The target is an orphan protein from Gammaproteobacteria, possibly just one domain of it.

Target sequence: MTSNKPQNIATFAALKTSIANGEEASLKELLANLSMQEIEKSYLIDLAKLSNNPSIIKLLEDIPLDK

Starting nanobody sequence: EVQLVESGGGVVQPGGSLRLSCAASGFTLSNSIMYWYRQAAGIERELIASIFLSGLTNYVDSVKGRFTISRDNSENTMYLQMNSLRAEDTGLYYCAKESGGFSADDDPFGPNPDVWGQGTLVTVSS

The two are predicted to dock like this:
């Protein structure tokens, strides 16, 4: 999203919850058409690593970065 | 069992430098997202620097270019190198460890630390 940051608290909270619970399908839906800053992406990937879920890590690695 | 202990605070003149240390025990520091916070009198604790599992770092604008977060994995210790210190840098400095869990606090976008050190005091005065 150009000029948009994750402004929806529920959306970012839902990303974190989906990662923690391993909810792959929900995560795919939340990530559709979403881009983010490198720091935000790195944070989510590290959370997924702490949860030890390789499928989730792979999904997060595909998130496009904001230009 | 999980503990963080800060050290290295002190009194310095403006323009001076200090290096803070954060010794970790009970976990492997490089397997965690780690933070430095500071708190000036009468205001809320402020995140100032982050280091991620990969070694990627992030800073708030007020310290960028002056402070450097780093870690020494062989010593299980994180550092904050503070250069070009200013009076507004005075405060209690804390290191913190990310929980990785869901938080119901007011900032769902930000860090959710669960372990904090005791703090080390930095005073910048002429």
């Amino acid at each position: 999203m150009t000029s948009n940051k994750p402004q929806n608290i529920a959306t970012f909270a839902a990303l974190k919850t989906s990662i923690a619970n391993g909810e792959e399908a929900s995560l795919k839906e939340l990530l559709a058409n979403l881009s983010m800053q490198e720091i935000e992406k790195s944070y989510l990937i590290d959370l997924a690593k702490l949860s030890n879920n390789p499928s989730i890590i792979k999904l997060l690695e595909d998130i496009p970065l904001d230009k | 069992e999980v503990q963080l202990v800060e050290s290295g605070g002190g009194v310095v003149q403006p323009g001076g430098s200090l290096r803070l240390s954060c010794a970790a025990s009970g976990f492997t520091l490089s397997n965690s997202i780690m933070y430095w916070y500071r708190q000036a009198a009468g205001i809320e604790r402020e995140l100032i620097a982050s280091i991620f599992l990969s070694g990627l770092t992030n800073y708030v604008d007020s310290v960028k270019g002056r402070f450097t977060i780093s870690r020494d994995n062989s010593e299980n210790t994180m550092y904050l190198q503070m250069n070009s210190l200013r009076a507004e840098d005075t405060g209690l400095y804390y290191c913190a460890k990310e929980s990785g869990g869901f938080s119901a606090d007011d900032d769902p976008f930000g860090p959710n630390p669960d372990v904090w050190g005791q703090g080390t005091l930095v005073t910048v005065s002429s």

Every structure and outcome here is a computational prediction, and none has been tested experimentally.

The isoleucine 33 to glutamate variant, in the binder's CDR1, is predicted to bind worse than the starting design. Neither settles into a reliable pose, so no contacts explain the difference. The starting design remains the parent sequence, meaning the best so far, on which the next variant is built.

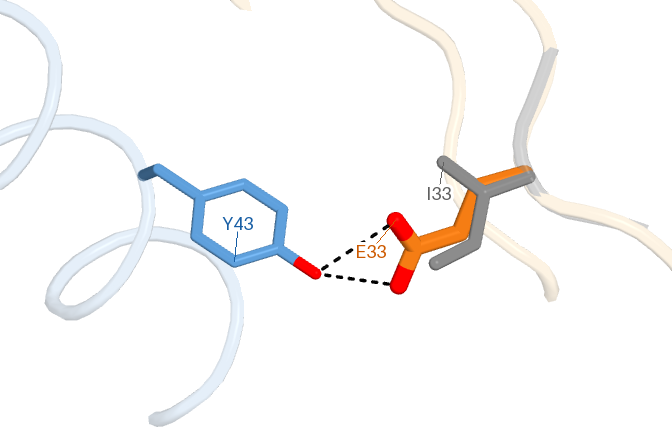
Isoleucine 33 to glutamate near target Tyr43, with the old binder laid onto the new pose, the old side chain gray, the new one orange and the target residue blue. The close-ups each come from a single predicted structure, whose polar contacts are dashed; the text follows the consensus of the predictions, so the two can differ.

Should proline 108 in CDR3 be changed to glycine, predicted recognition of the target stays about the same. Glycine generally makes a loop more flexible, but the binder's placement is uncertain with either residue. Proline stays.

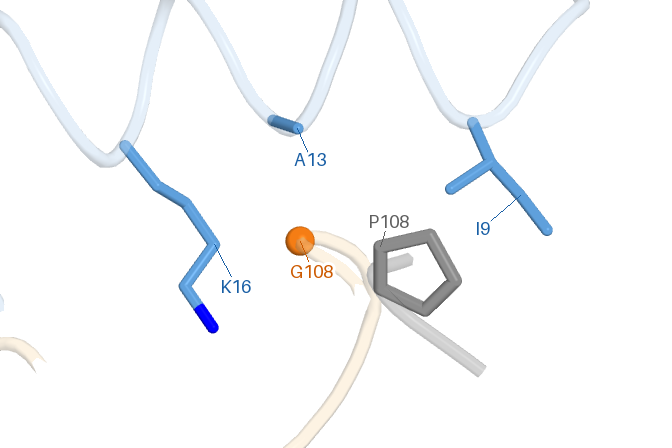
Proline 108 to glycine, with target Ile9, Ala13 and Lys16.

With aspartate 106 to tyrosine included in CDR3, the nanobody is expected to outbind the parent sequence. A credible pose now emerges, with binder Tyr106 lying against target Lys16. An aromatic ring can cover the hydrocarbon stretch of a lysine, which may be worth more here than aspartate's negative charge. This variant becomes the parent sequence.

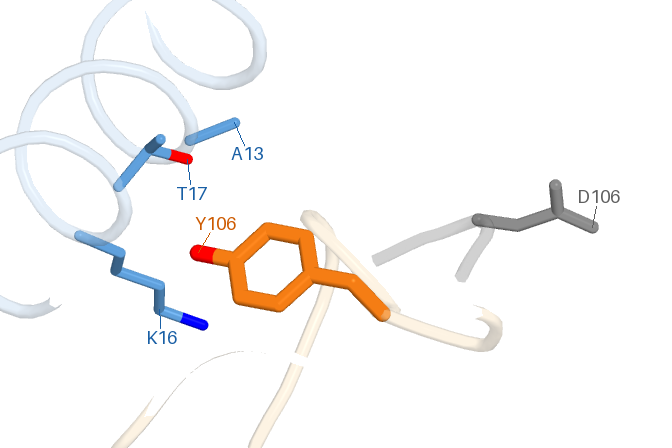
Aspartate 106 to tyrosine near target Ala13, Lys16 and Thr17, with the old binder laid onto the new pose.

Phenylalanine 52 to leucine, in CDR2, is roughly binding-neutral in the prediction. Both side chains rest against target Ile39, Ser42 and Tyr43, suggesting that this helical patch accepts a hydrophobic partner with or without a ring. A hydrogen bond from binder Glu98 to target Tyr43 disappears at no apparent net cost. The parent sequence is unchanged.

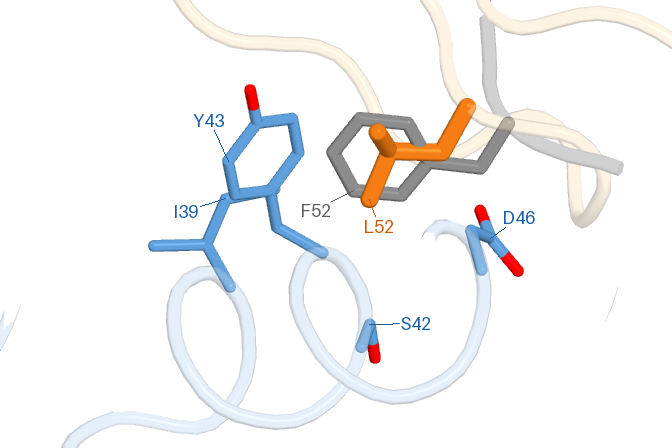
Phenylalanine 52 to leucine, with target Ile39, Ser42, Tyr43 and Asp46.

The predicted consequence of combining asparagine 58 to tryptophan, glycine 100 to alanine and phenylalanine 109 to isoleucine is weakened binding. In the parent sequence, Asn58 in CDR2 meets target Ile39, while in CDR3 Gly100 grazes target Leu50 and Phe109 covers target Ile9. The variant has no dependable pose and is dropped. Losing the ring against Ile9 could be responsible, but this variant cannot separate the three replacements.

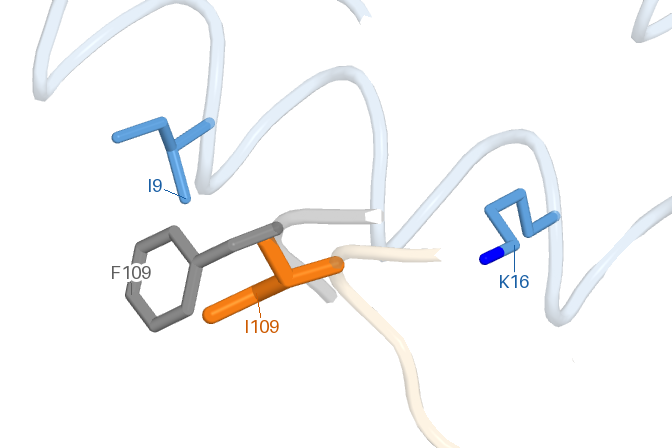
Phenylalanine 109 to isoleucine, with target Ile9 and Lys16.

With phenylalanine 52 to leucine, asparagine 58 to tryptophan and proline 113 to valine, the binder's modelled hold on the target tightens greatly. Binder Leu52 keeps the contacts with target Ile39, Ser42 and Tyr43, and Trp58 offers target Ile39 a broader nonpolar face than asparagine does. Position 113 in CDR3 makes no consistent target contact before or after.

Elsewhere, binder Ile33 and Glu98 now reach target Leu47, binder Leu56 reaches target Glu38, and the Glu98 hydrogen bond to target Tyr43 is lost. The binder seems to sit more snugly along this helix, though no single replacement can take the credit. All three enter the parent sequence.

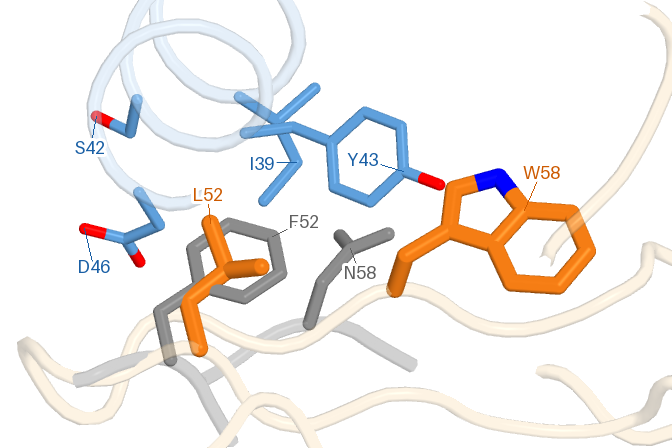
Phenylalanine 52 to leucine and asparagine 58 to tryptophan, with target Ile39, Ser42, Tyr43 and Asp46.

The tyrosine 106 to aspartate variant looks, in the prediction, like a far worse binder than the parent sequence. Binder Tyr106 hydrogen-bonds to the backbone of target Lys16 and lies against Thr17 and Ala20, whereas aspartate finds no lasting contact. Binder Phe102 also loses target Ala20 and Asn21, and binder Phe109 loses target Ala13. Tyrosine's reach, ring and hydroxyl probably help seat much of CDR3, and it is retained.

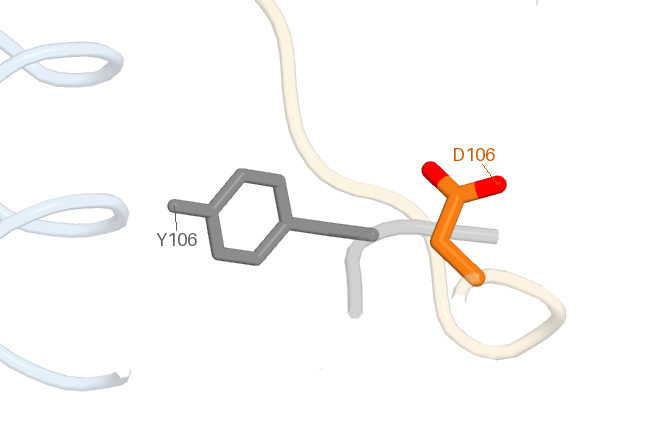
Tyrosine 106 to aspartate, with the old binder laid onto the new pose and no target residue close enough to draw.

Should leucine 52 to phenylalanine, aspartate 107 to alanine and glycine 110 to threonine be made together, recognition is predicted to deteriorate sharply. In the parent sequence, Leu52 sits on target Ile39, Ser42 and Tyr43, Asp107 brushes target Lys16, and the Gly110 backbone hydrogen-bonds to that lysine. The variant cannot be placed reliably and is set aside. Threonine may distort a turn that needs glycine, or the lost negative charge near the lysine may matter, but neither effect is isolated.

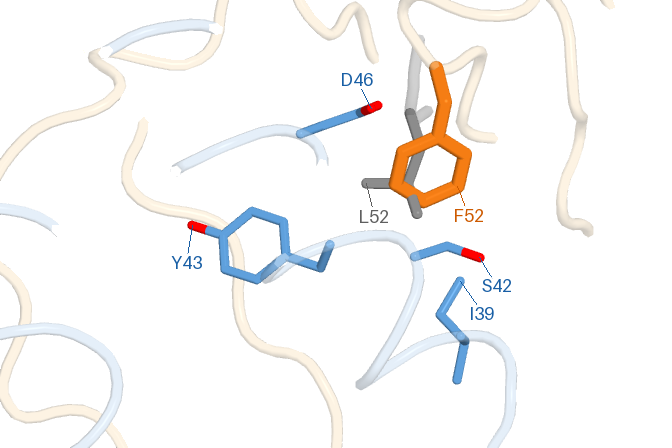
Leucine 52 to phenylalanine, with target Ile39, Ser42, Tyr43 and Asp46.

As long as it carries serine 54 to histidine in CDR2, the binder is expected to underperform the parent sequence by a wide margin. Either residue only skims target Asp46, so the local contact explains little. Further away, binder Ile33, Leu56 and Glu98 lose their packing against target Leu47, Glu38 and Leu50, respectively. The bulkier histidine may shift the binder, and gains such as hydrogen bonds to target Tyr43 and Lys16 apparently fail to compensate. Serine stays.

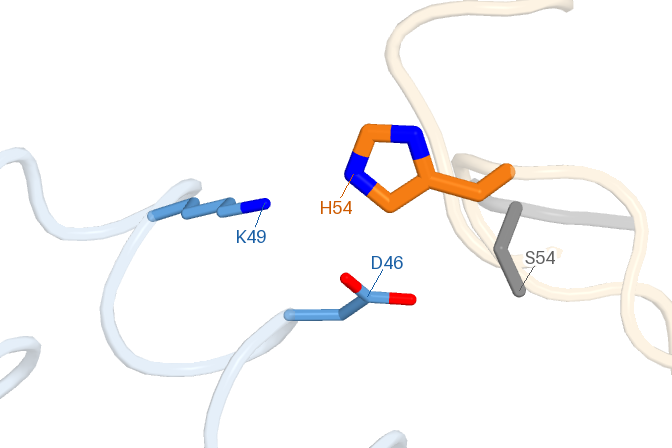
Serine 54 to histidine, with target Asp46 and Lys49.

The combination of leucine 56 to serine, glycine 100 to serine and asparagine 112 to tyrosine is a large loss for predicted binding. Beforehand, binder Leu56 lies against target Glu38 and Ile39, the Gly100 backbone hydrogen-bonds to target Ser51, and binder Asn112 has no regular partner on the target. Afterwards there is no trustworthy pose. Removing leucine's nonpolar surface is one plausible cause, although the other replacements may contribute. None is kept.

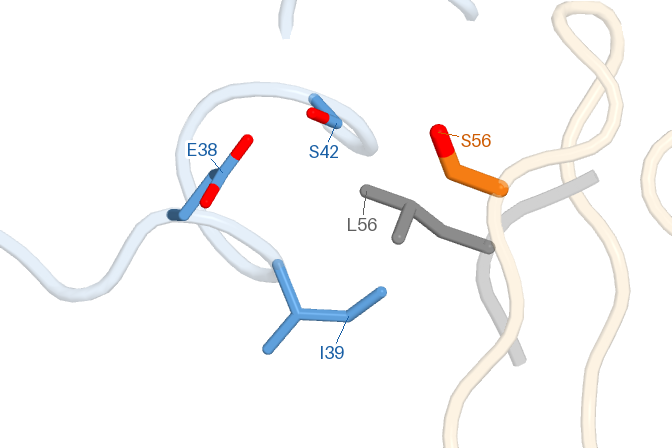
Leucine 56 to serine, with target Glu38, Ile39 and Ser42.

The computed consequence of glycine 100 to alanine on its own is strengthened binding. This CDR3 position trades its backbone hydrogen bond to target Ser51 for packing against target Leu50, probably because the added methyl group gives the leucine a nonpolar partner. The same replacement appears in an earlier triple variant that fares worse, so a group's result on one parent sequence need not hold for each member on another. Ala100 joins the parent sequence.

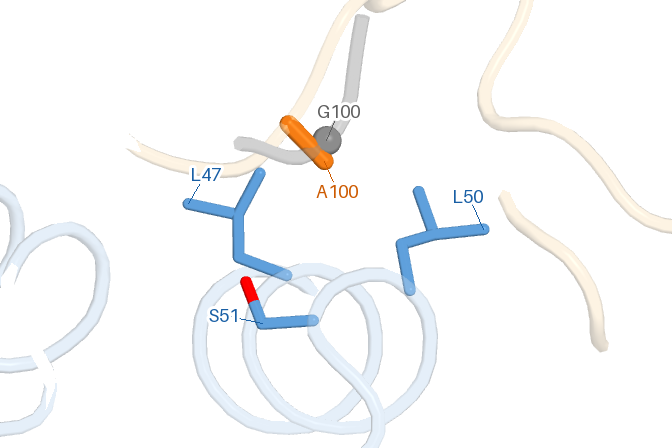
Glycine 100 to alanine, with target Leu47, Leu50 and Ser51.

With serine 54 to phenylalanine, glycine 101 to alanine and phenylalanine 102 to histidine, the predicted hold on the target loosens greatly. In the parent sequence, Ser54 lightly touches target Asp46, Gly101 just reaches target Ala20 and Ser51, and Phe102 rests on target Ala20 and Asn21. No convincing pose survives. Added bulk at the two small positions or a more polar ring at 102 could each disturb the fit, and the variant is discarded.

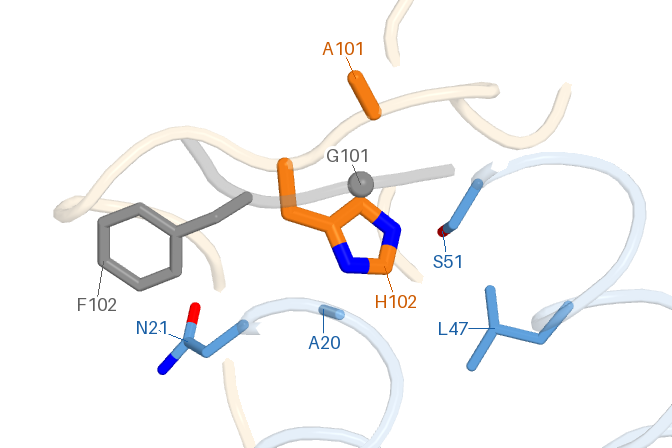
Phenylalanine 102 to histidine and glycine 101 to alanine, with target Ala20, Asn21, Leu47 and Ser51.

The variant with leucine 56 to valine, glycine 101 to arginine and proline 108 to serine is modelled as a far worse binder than the parent sequence. Its placement becomes uncertain, so only the old contacts offer clues. Valine shortens the side chain that meets target Glu38 and Ile39, and arginine adds a long, charged group where glycine skims target Ala20 and Ser51. Serine replaces a rigid proline that sits on target Ala13 and hydrogen-bonds through its backbone to target Lys16. Any of these could hurt, and none is carried forward.

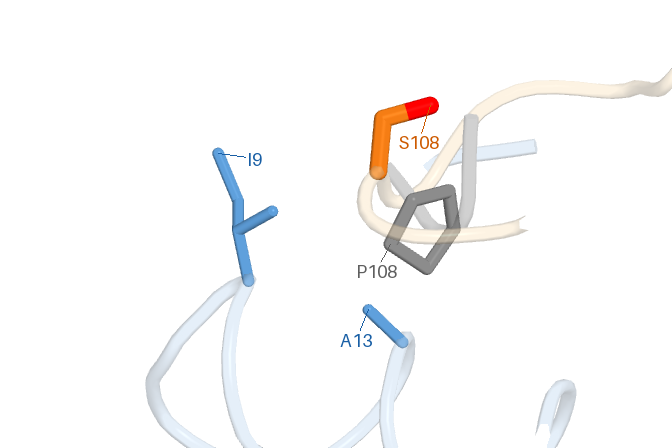
Proline 108 to serine near target Ile9 and Ala13, with the old binder laid onto the new pose.

Should isoleucine 33 be changed to proline, recognition is expected to continue essentially unaltered. Binder Ile33 touches target Tyr43, Asp46, Leu47 and Leu50, while proline keeps only Asp46 and Leu50. Binder Glu98 picks up packing and a hydrogen bond with target Tyr43. In addition, the binder's Asp107 backbone gains a hydrogen bond to target Lys16, while binder Tyr106 and Pro108 give up some contacts. The gains and losses seem to cancel, and the parent sequence keeps isoleucine.

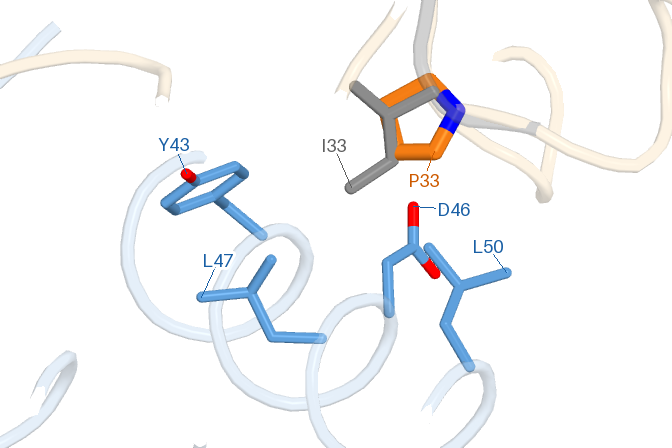
Isoleucine 33 to proline, with target Tyr43, Asp46, Leu47 and Leu50.

With serine 32 to asparagine included in CDR1, the binder is predicted to track the parent sequence closely. Both residues make only glancing contact with target Leu50, and nothing else changes. This looks like a rim position where either small polar side chain will do. Serine is retained.

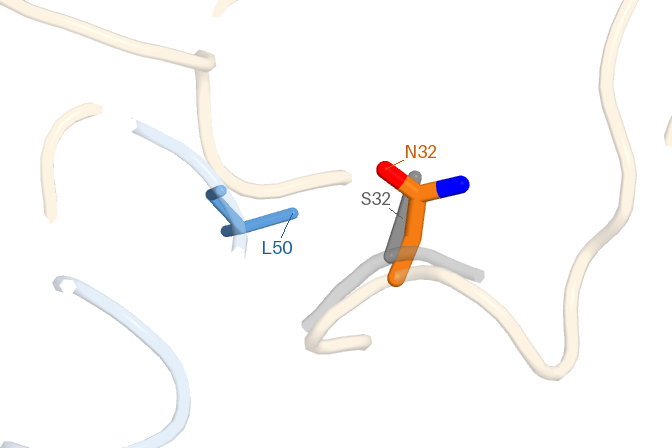
Serine 32 to asparagine, with target Leu50.

Leucine 56 to aspartate, in CDR2, is a large loss for computed binding. Leucine fits against target Glu38 and Ile39, whereas aspartate only grazes target Ile39 and Ser42. The backbone hydrogen bond between binder Pro108 and target Lys16 also goes. A carboxylate is a poor partner for isoleucine and is probably repelled by the glutamate, so leucine stays.

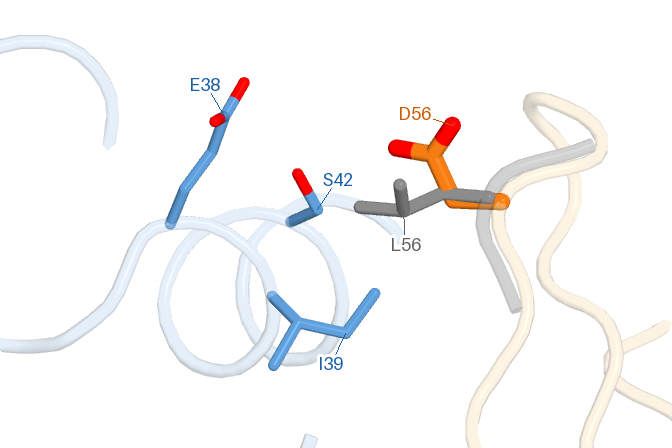
Leucine 56 to aspartate, with target Glu38, Ile39 and Ser42.

The predicted consequence of glycine 101 to serine, in CDR3, is weakened binding. Glycine's faint contacts with target Ala20 and Ser51 vanish, and binder Trp58 loses target Met1. The loop may need glycine's small size or backbone freedom, which would also fit the variants carrying alanine or arginine here, although those include other replacements. Glycine is kept.

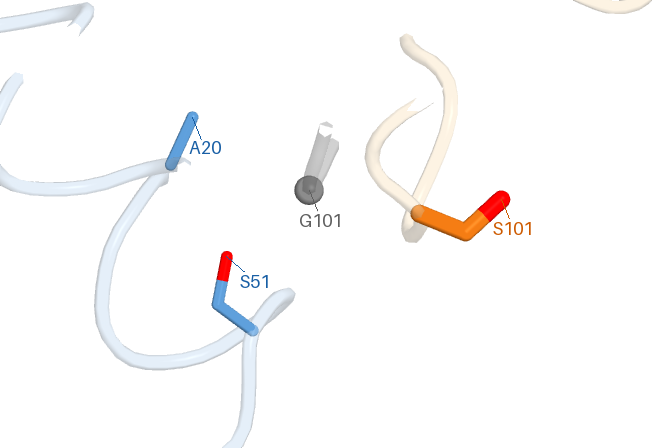
Glycine 101 to serine, with target Ala20 and Ser51.

With leucine 52 to phenylalanine, tryptophan 58 to asparagine and tyrosine 106 to aspartate, all returns to starting residues, the modelled hold loosens greatly. Binder Phe52 keeps target Ile39 and Tyr43 but misses Ser42, and binder Asn58 keeps target Ile39 but misses Met1. Binder Asp106 loses all of tyrosine's contacts with target Lys16, Thr17 and Ala20. Nearby, binder Pro108 loses its hydrogen bond to target Lys16, and binder Phe109 leaves target Ala13. The earlier single replacement at 106 suggests that it explains much of the drop, and the parent sequence stands.

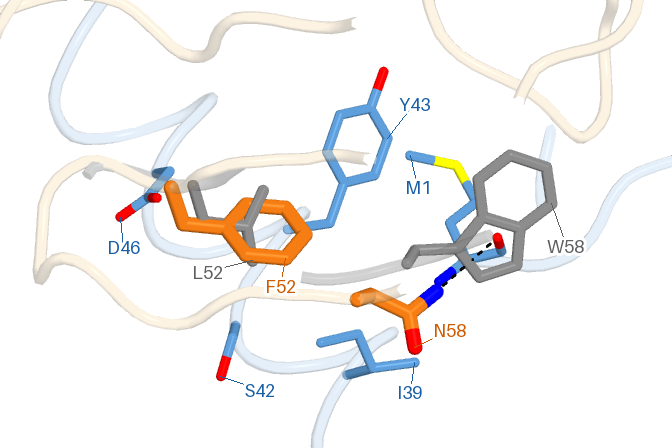
Leucine 52 to phenylalanine and tryptophan 58 to asparagine, with target Met1, Ile39, Ser42, Tyr43 and Asp46.

The best design overall carries phenylalanine 52 to leucine, asparagine 58 to tryptophan, glycine 100 to alanine, aspartate 106 to tyrosine and proline 113 to valine. It is predicted to bind far better than the starting nanobody, with moderate confidence in the modelled interface.

Final sequence: EVQLVESGGGVVQPGGSLRLSCAASGFTLSNSIMYWYRQAAGIERELIASILLSGLTWYVDSVKGRFTISRDNSENTMYLQMNSLRAEDTGLYYCAKESAGFSADYDPFGPNVDVWGQGTLVTVSS

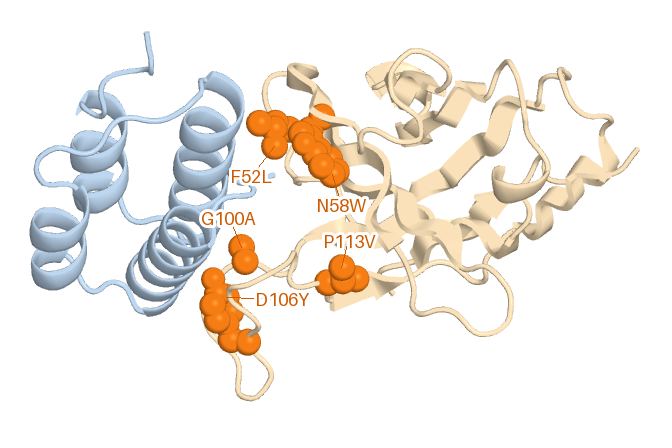
The whole final complex, with the target pale blue, the binder pale orange and the side chains that differ from the start as orange spheres.

The predictions favor a binder that covers two helical stretches of this target with mostly nonpolar and aromatic side chains. From target Ile9 to Asn21, CDR3 does the work. Tyrosine at binder position 106 has the clearest support, supplying both packing and a hydrogen bond to the target backbone. Binder Phe102, Pro108 and Phe109 extend the packing, and the backbones of Pro108 and Gly110 engage target Lys16, though their individual importance is less certain.

From target Glu38 to Ser51, the predictions favor leucine at binder position 56 and alanine at 100. Binder Leu52 and Trp58 gather around target Ile39, with their benefit seen only in combination with Val113. Binder Ile33 and Glu98 cover target Leu47 and Leu50, with proline tolerated at 33, and the binder's Leu53 backbone hydrogen-bonds to target Asp46.

The same predictions argue against aspartate at binder positions 56 and 106, a bulky residue at 54, and replacing glycine at 101. They also give little reason to chase the hydrogen bond between binder Glu98 and target Tyr43, which appears in several much poorer variants and is absent from the best. Keeping the packing intact along both stretches seems to matter more.